# Problems in binding a PIN-family toxin

The target is a putative toxin component of a toxin-antitoxin system, from an Acidobacteriota bacterium. It belongs to the PIN family, whose members are typically RNA-cutting enzymes. The binder is a small helical protein of 88 residues.

Target sequence: MRRVTFDTNVFISALNFGGNPKRLLDMAVAREVEVAISDPIIAEIERVLRVKFKWQADEVADTLKLISSFTQRVEPKQTLDVVKSDPDDNRIVECAVESGSEAIVTHDKDLLRMKEYQGIRVVKVLDFLREGPERGR

Starting binder sequence: NREEVMDLIAEIVQLRKSIIKNYPKAGDDLEDVMDELYEIYQKIEDDEDKDEEDYERLRELLEDLKEQLEKIAERYENGDDGDAFAAR

Predicted complex (target, then binder):
Amino acid sequence: MRRVTFDTNVFISALNFGGNPKRLLDMAVAREVEVAISDPIIAEIERVLRVKFKWQADEVADTLKLISSFTQRVEPKQTLDVVKSDPDDNRIVECAVESGSEAIVTHDKDLLRMKEYQGIRVVKVLDFLREGPERGR
Amino acid sequence: NREEVMDLIAEIVQLRKSIIKNYPKAGDDLEDVMDELYEIYQKIEDDEDKDEEDYERLRELLEDLKEQLEKIAERYENGDDGDAFAAR
Repeated sequence: MRRVTFDTNVFISALNFGGNPKRLLDMAVAREVEVAISDPIIAEIERVLRVKFKWQADEVADTLKLISSFTQRVEPKQTLDVVKSDPDDNRIVECAVESGSEAIVTHDKDLLRMKEYQGIRVVKVLDFLREGPERGR
Repeated sequence: NREEVMDLIAEIVQLRKSIIKNYPKAGDDLEDVMDELYEIYQKIEDDEDKDEEDYERLRELLEDLKEQLEKIAERYENGDDGDAFAAR
């Protein structure tokens, strides 16, 4: 089973805008891909929905409950500083390393510029969708 | 400024949520507008240096997208049921 880490912006985009991020989130809900998540990522999702997108508290709580139902929670043990331009991006890399994710899915240019870290690929949502669940070992 | 542009994006997202709640069939009609909104959101999240002219240009695009959503909502409120005067 393929395991990946989503950048926070993938969740946010799927939930607010739909489109390809939503198609990817639907694959995770259907268990076609295993998504790792960590408490810092969950906290950022909560904050962005509530503060930037003005979601009601009960909507945010229900959404986080749904996300928890299909994601694999990990607790990163390392503190990394591999993305100098945006320290919050390091929380994404830490989750991917701890979980053994094969890829980080994001549209963040700072993360994409890395191309990979320790064998973990950094890919755009559309590129990952084109690989699909049939891209296995 | 960036905050004002982001607030307008959030407003459009809330409008979309309301439209779909009231008219679930509208989702397909909204797709192109929401794709364009997403492109704008990604530009803001890239956090590149943008001057006030860039933000004013983005704000104008967003007001246009908002109007497009409102027009789609009006079509569904007026119904494809042929309620001519309600063109409402």

Structures and outcomes alike are computed, not measured: each effect below rests on how a structure prediction model judges the interface.

The site on the target centres on two aromatic residues, Phe17 and Phe53. Around them lie polar Asn9, Ser13 and Asn16, basic Lys52, His107 and Lys109, and acidic Glu59 beside Trp55. The starting binder meets this surface with two helices. From helix 1, Ile9, Ala10 and Val13 cover the phenylalanines, Gln14 hydrogen-bonds to the backbone of Phe53, and Lys17 pairs with Glu59. From helix 2, Met34, Leu37, Tyr38 and Tyr41 surround Phe17, while Glu45 pairs with Lys52. Each variant is built on the running best, which at first is this starting design.

## 1. Asp7→Glu, Glu45→Tyr

Problem: Could Asp7→Glu on helix 1 and Glu45→Tyr on helix 2 cost the binder some of its grip on the target?

Solution: No, the predicted grip stays about as before, and the starting design remains the running best. Asp7 only grazes the target's Lys54, and Glu7 makes no lasting contact. Glu45 has a salt bridge with Lys52; Tyr45 gives that up for a slight touch on Asn9. The lost charge pair is probably worth little here.

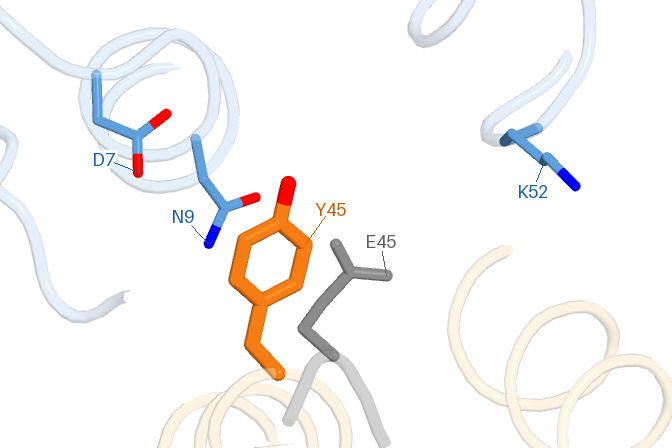
Close-up of Glu45→Tyr near the target's Asp7, Asn9 and Lys52, with the old side chain gray, the new one orange and the target blue. Dashes in these pictures mark polar contacts in a single prediction; the text counts only contacts that most of the models share.

## 2. Met6→Trp, Val13→Pro

Problem: If we introduce Met6→Trp and Val13→Pro, both on helix 1, should we expect the binder to improve?

Solution: No, no meaningful change is expected, and the starting design carries on. Met6 lies against Lys52 and Phe53, whereas Trp6 keeps only Lys52. Pro13 touches the same Asn16, Phe17 and Phe53 as Val13. Nearby, the binder's Ile9 shifts from Phe17 to Phe53. The site stays covered by nonpolar side chains, which may be why little changes.

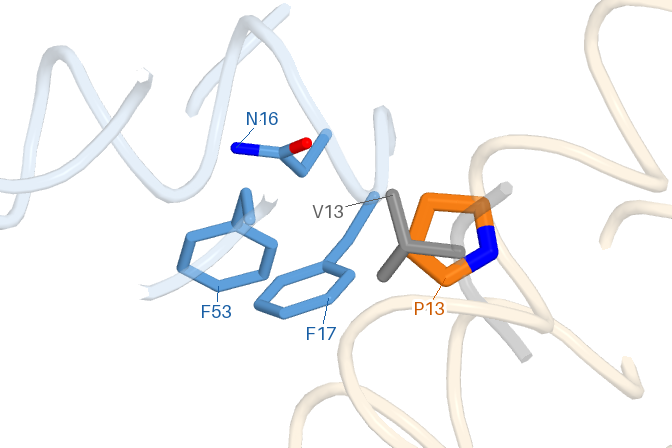
Close-up of Val13→Pro beside the target's Asn16, Phe17 and Phe53.

## 3. Gln14→Glu, Lys17→Tyr, Leu37→Tyr, Glu45→Asp

Problem: Do Gln14→Glu and Lys17→Tyr on helix 1, with Leu37→Tyr and Glu45→Asp on helix 2, strengthen or weaken the complex with the target?

Solution: They weaken it, by a large predicted margin, so the running best is unchanged. In the parent, Gln14 hydrogen-bonds to Phe53's backbone, Lys17 covers Trp55 and pairs with Glu59, Leu37 rests on Phe17, and Glu45 pairs with Lys52. The model finds no dependable placement for the variant, so its new contacts cannot be read. The four swaps arrive together, and the blame cannot be divided.

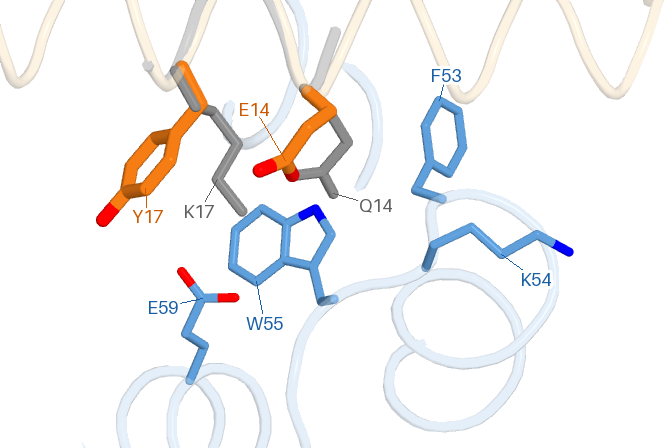
Close-up of Gln14→Glu and Lys17→Tyr, the variant laid onto the earlier design's pose, with the target's Phe53, Lys54, Trp55 and Glu59.

## 4. Met34→Asn, Gln42→His

Problem: With Met34→Asn and Gln42→His on helix 2, is binding to the target tightened or loosened?

Solution: Loosened, by the look of the prediction, and the starting design stays in place. Met34 lays a nonpolar side chain on Phe17; Asn34 instead hydrogen-bonds to that residue's backbone. Gln42 trades its hydrogen bond with His107 for His42's side-by-side contact. The binder's Tyr41 gains Asn9, but Glu45 loses Lys52. A polar Asn is probably a poorer cover for an aromatic ring than Met, though the swaps are not separated.

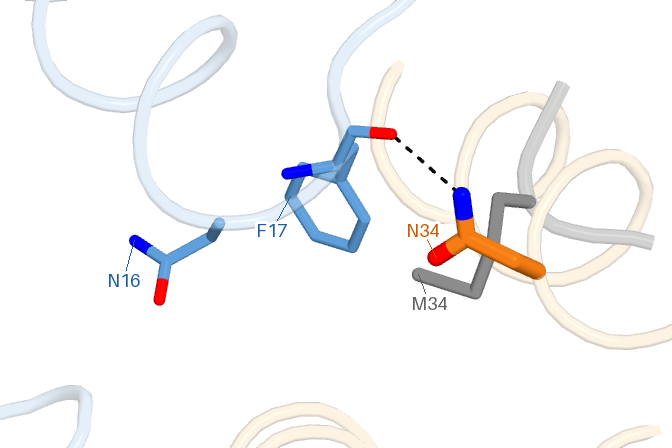
Close-up of Met34→Asn beside the target's Asn16 and Phe17.

## 5. Lys17→Leu, Glu45→Asp, Asp46→Arg, Glu48→Ile

Problem: Could Lys17→Leu on helix 1, Glu45→Asp and Asp46→Arg on helix 2, and Glu48→Ile in the following loop cost the binder some of its grip?

Solution: No, the predicted grip is much the same, and the running best does not move. Leu17 keeps Trp55 but loses the salt bridge to Glu59. Asp45 still pairs with Lys52. Arg46 and Ile48 both lose their parents' contacts with Lys109. These charged contacts at the rim seem dispensable, at least as a set.

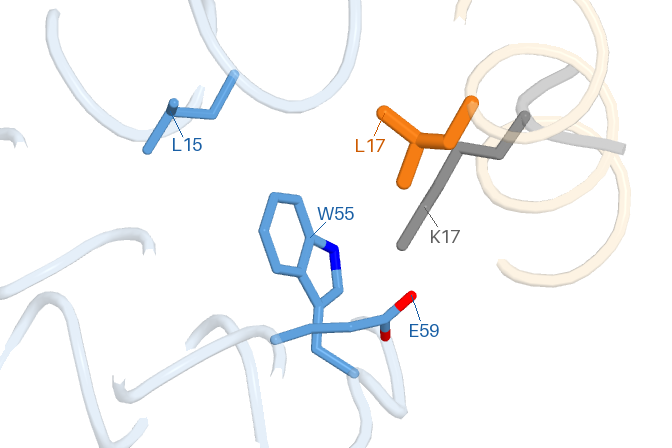
Close-up of Lys17→Leu near the target's Leu15, Trp55 and Glu59.

## 6. Lys17→Glu, Glu31→Ile, Leu37→His, Asp46→Lys

Problem: If we introduce Lys17→Glu on helix 1 with Glu31→Ile, Leu37→His and Asp46→Lys on helix 2, should we expect the binder to improve?

Solution: No, expect a steep decline; the starting design is kept. Lys17 pairs with Glu59, Leu37 covers Phe17 and Asp46 lies along Lys109, while Glu31 has no lasting contact. The variant has no trustworthy predicted placement to compare. One likely contributor is Glu17, which would set a negative charge near the target's own Glu59.

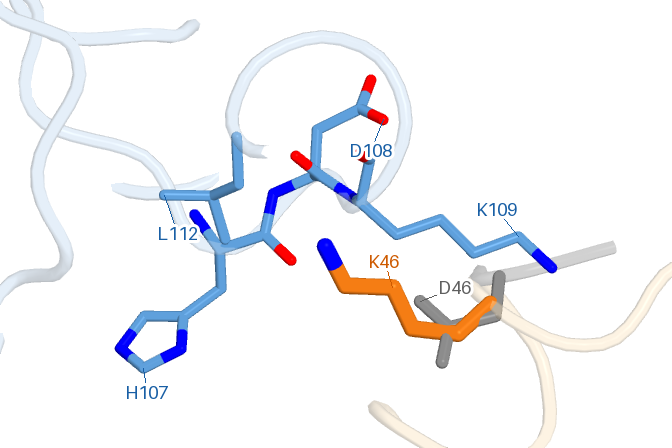
Close-up of Asp46→Lys, the variant laid onto the earlier design's pose, with the target's His107, Asp108, Lys109 and Leu112.

## 7. Asp7→His, Ala10→Phe, Tyr38→Leu, Tyr41→Ala

Problem: Do Asp7→His and Ala10→Phe on helix 1, with Tyr38→Leu and Tyr41→Ala on helix 2, strengthen or weaken the complex?

Solution: They weaken it, again by a large predicted margin, and the running best stands. Ala10 sits on Phe53, Tyr38 reaches Ser13, Phe17 and Pro21, and Tyr41 spans Phe17 and Phe53; Asp7 only skims Lys54. The model does not place the variant reliably. Ala41 is too small to replace a tyrosine bridging two aromatic residues, which may be part of the cause.

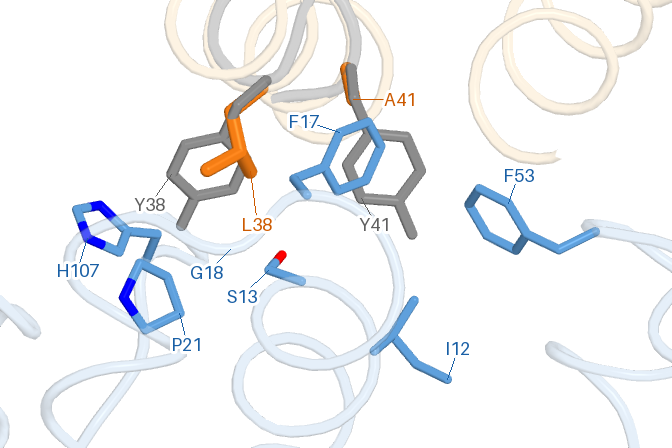
Close-up of Tyr38→Leu and Tyr41→Ala, the variant laid onto the earlier design's pose, with target residues including Ser13, Phe17, Pro21 and Phe53.

## 8. Asp7→Gln, Lys17→Tyr, Asp35→Thr

Problem: With Asp7→Gln and Lys17→Tyr on helix 1 and Asp35→Thr on helix 2, is binding tightened or loosened?

Solution: Loosened, the model suggests, and the starting design remains the parent. Tyr17 loses Trp55 and the salt bridge, and just brushes Glu59. Gln7 and Thr35 drop the faint touches that Asp7 and Asp35 make on Lys54 and Gly19. Losing the charge pair is not a sufficient explanation, since Leu17 also lacks it and holds level; losing Trp55 may matter more.

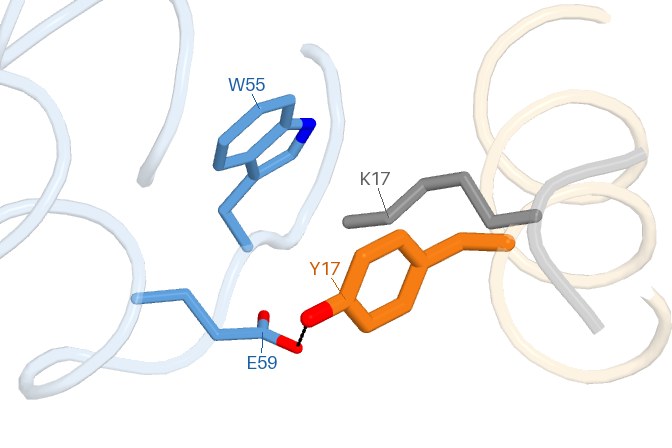
Close-up of Lys17→Tyr near the target's Trp55 and Glu59.

## 9. Lys17→Arg, Met34→Phe, Leu37→Phe, Glu45→Met

Problem: Could Lys17→Arg on helix 1, with Met34→Phe, Leu37→Phe and Glu45→Met on helix 2, cost the binder some of its grip?

Solution: Yes, the predicted grip loosens badly, and the running best is retained. Arg17 keeps the positive charge that faces Glu59, so it is not an obvious suspect. Met34 and Leu37 both rest on Phe17, and two rigid phenylalanines may not fit where those flexible side chains do. Met45 also gives up the charge that pairs with Lys52. With no settled pose, this stays a guess.

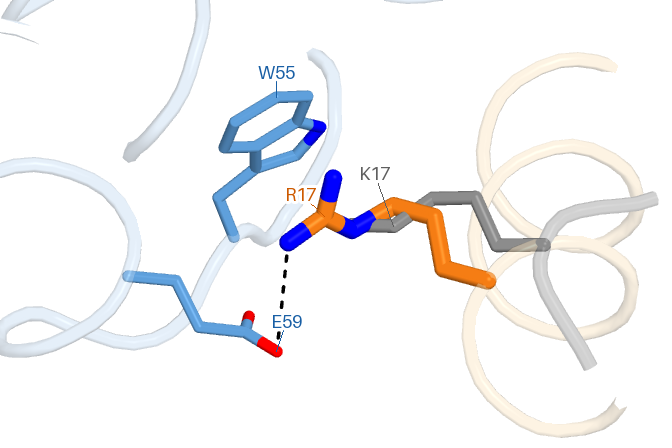
Close-up of Lys17→Arg near the target's Trp55 and Glu59.

## 10. Gln14→Leu, Asp35→Pro, Leu37→Lys

Problem: If we introduce Gln14→Leu on helix 1 with Asp35→Pro and Leu37→Lys on helix 2, should we expect the binder to improve?

Solution: No, a large decline is expected, and the starting design is still the one to beat. Gln14 hydrogen-bonds to Phe53's backbone, Leu37 covers Phe17, and Asp35 hardly meets Gly19. The variant's pose is too uncertain to read. Lys37 would bring a charge to a nonpolar contact, a plausible but unisolated cause.

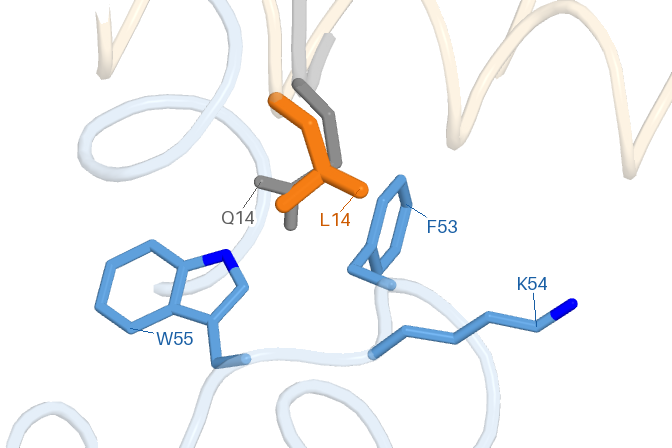
Close-up of Gln14→Leu near the target's Phe53, Lys54 and Trp55.

## 11. Ile9→Trp, Lys17→Gly

Problem: Do Ile9→Trp and Lys17→Gly, both on helix 1, strengthen or weaken the complex?

Solution: They weaken it greatly in the prediction, leaving the running best as it was. Ile9 lies on Phe17, and Lys17 covers Trp55 and pairs with Glu59. The model gives no firm placement afterwards. Trp9 is much bulkier than Ile, while Gly17 has no side chain to offer; either could do the harm.

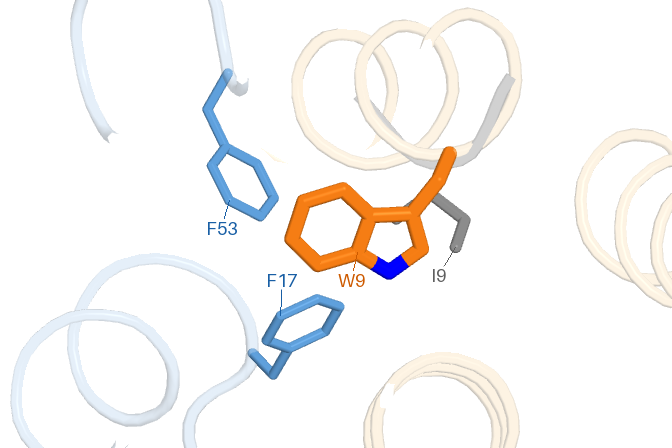
Close-up of Ile9→Trp, the variant laid onto the earlier design's pose, with the target's Phe17 and Phe53.

## 12. Gln14→Asn, Glu48→Asp

Problem: With Gln14→Asn on helix 1 and Glu48→Asp in the loop after helix 2, is binding tightened or loosened?

Solution: Tightened, by the look of the prediction, and this variant becomes the running best. Asn14 has the same amide group as Gln14 on a shorter side chain, and it keeps the hydrogen bond to Phe53's backbone. Asp48 loses the salt bridge to Lys109, and the binder's Asp46 leaves that lysine too. The contacts therefore do not explain the gain.

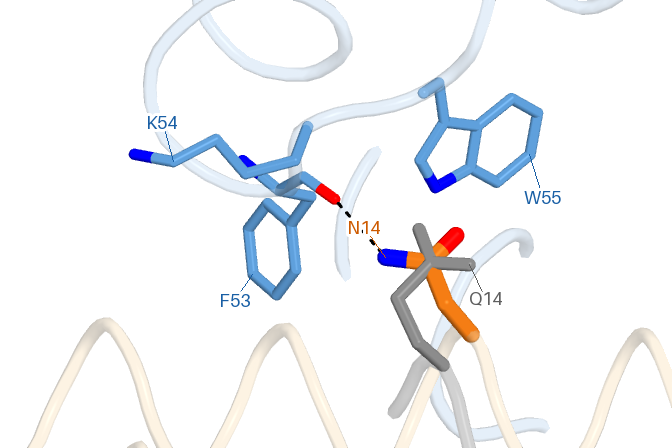
Close-up of Gln14→Asn near the target's Phe53, Lys54 and Trp55.

## 13. Asn14→Leu, Leu37→Ile, Gln42→Glu

Problem: Could Asn14→Leu on helix 1, with Leu37→Ile and Gln42→Glu on helix 2, cost the new running best some of its grip?

Solution: Yes, the predicted grip loosens, and the parent with Asn14 and Asp48 is kept. Leu14 rests on Lys54 instead of hydrogen-bonding to Phe53's backbone. Ile37 still covers Phe17, and Glu42 skims His107 just as Gln42 does. The likeliest reason is that Leu cannot make the lost hydrogen bond, though the three swaps come together.

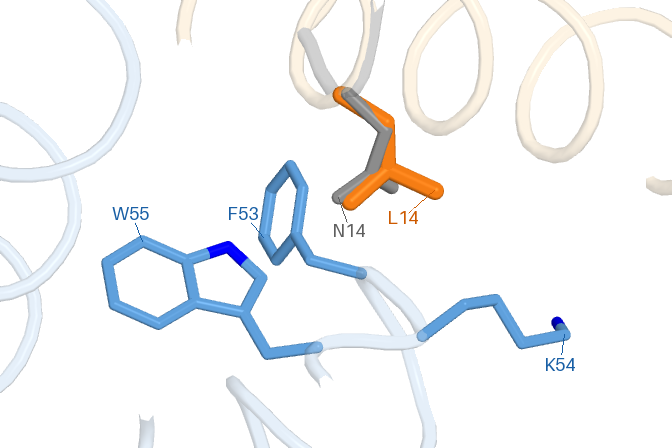
Close-up of Asn14→Leu near the target's Phe53, Lys54 and Trp55.

## 14. Ile9→Val, Val13→Ala, Lys71→Ala

Problem: If we introduce Ile9→Val and Val13→Ala on helix 1 and Lys71→Ala on helix 3, should we expect the binder to improve?

Solution: Yes, improvement is expected, and all three swaps are carried forward. Val9 still covers Phe17, and Ala13 keeps Phe17 and Phe53 while leaving Asn16. Position 71 has no lasting target contact before or after. Elsewhere, the binder's Glu31 pairs with Arg23, Tyr41 reaches Asn9 and Gln42 hydrogen-bonds to His107, while Tyr38 loses its hydrogen bond to His107. The smaller side chains may let the helices settle closer.

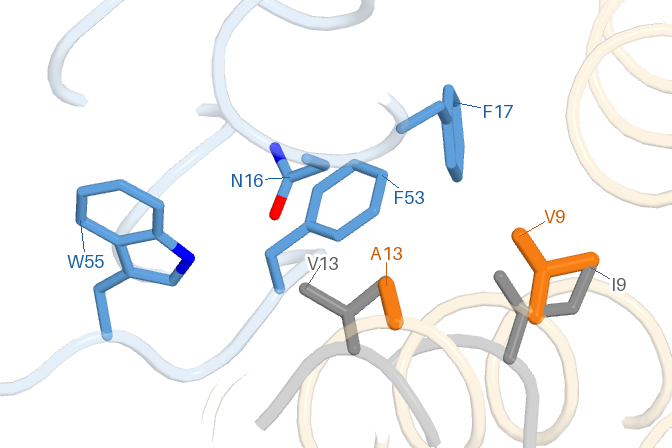
Close-up of Val13→Ala and Ile9→Val near the target's Asn16, Phe17, Phe53 and Trp55.

## 15. Arg16→Tyr, Lys17→Arg, Tyr38→Asn, Gln42→Leu

Problem: Do Arg16→Tyr and Lys17→Arg on helix 1, with Tyr38→Asn and Gln42→Leu on helix 2, strengthen or weaken the complex?

Solution: They strengthen it, the model predicts, and the variant becomes the running best. Arg16 only skims the target; Tyr16 lies firmly on Asn16 and Phe17. Arg17 keeps both Trp55 and the salt bridge to Glu59. Asn38 gives up Pro21 but stays on Phe17 and hydrogen-bonds to Ser13. Leu42 swaps a hydrogen bond with His107 for contact with Asn9 and His107. An aromatic residue beside Phe17 is a plausible help, but no single swap can claim the gain.

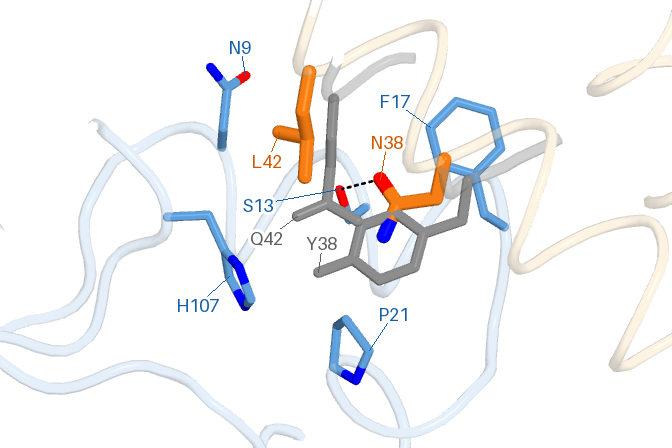
Close-up of Tyr38→Asn and Gln42→Leu near the target's Asn9, Ser13, Phe17, Pro21 and His107.

## 16. Arg17→Asn, Asp46→Asn

Problem: With Arg17→Asn on helix 1 and Asp46→Asn on helix 2, is binding tightened or loosened?

Solution: Seemingly neither: the prediction is about level, and the parent is kept. Asn17 loses Trp55 and the salt bridge to Glu59 but hydrogen-bonds to Leu15's backbone. Asn46 stays on Lys109, adds hydrogen bonds to the backbone of His107 and Lys109, and removes a negative charge from beside the target's Asp108. Gains and losses may roughly cancel.

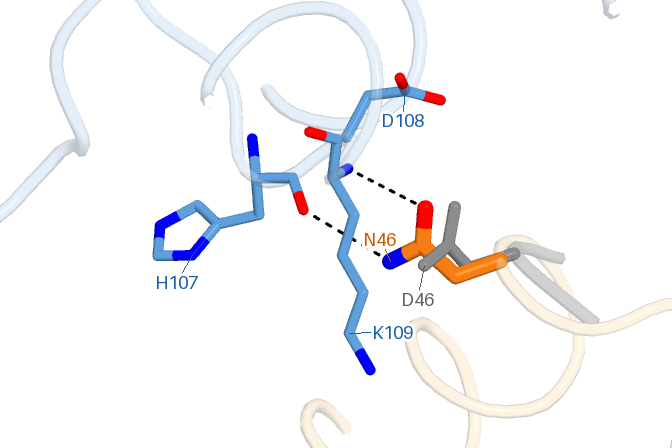
Close-up of Asp46→Asn near the target's His107, Asp108 and Lys109.

## The overall best

The best design overall is the one from variant 15, predicted to be far better than the start. It combines the swaps of variants 12, 14 and 15.

Final binder sequence: NREEVMDLVAEIANLYRSIIKNYPKAGDDLEDVMDELNEIYLKIEDDDDKDEEDYERLRELLEDLKEQLEAIAERYENGDDGDAFAAR

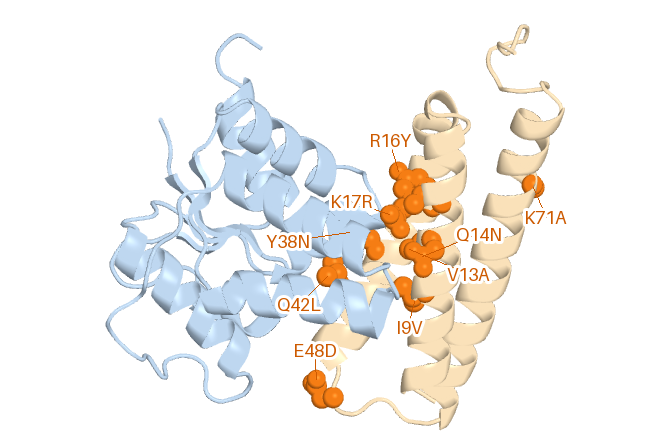
The whole final complex, target pale blue and binder pale orange, with the side chains that differ from the start shown as orange spheres.

## What this target wants from a binder

The predictions favor a mostly nonpolar surface over Phe17 and Phe53. On helix 1, small or medium side chains serve at positions 9, 10 and 13: Val, Ala and Ala in the final design. The sets with Trp9 or Phe10 fare far worse, so bulk there looks risky. Tyr16 adds an aromatic contact with Phe17.

On helix 2, Met34, Leu37 and Tyr41 are best left alone. Every set that changes one of them declines, including five different replacements for Leu37, though never in isolation. Position 38 accepts Asn, which still touches Phe17, and Leu42 suits the edge by Asn9 and His107.

Position 14 favors a side-chain amide that hydrogen-bonds to Phe53's backbone. Asn appears in the improved design, while the sets with Glu or Leu lose ground.

Charge at the rim is more negotiable. Lys or Arg at 17 suits Glu59, and Leu or Asn can hold level, but the sets with Glu, Gly or Tyr fall. Glu45 pairs with Lys52 yet can be replaced in some sets, and the contacts of positions 46 and 48 with Lys109 appear optional. The predictions favor settling the nonpolar centre first and adjusting the charges afterwards.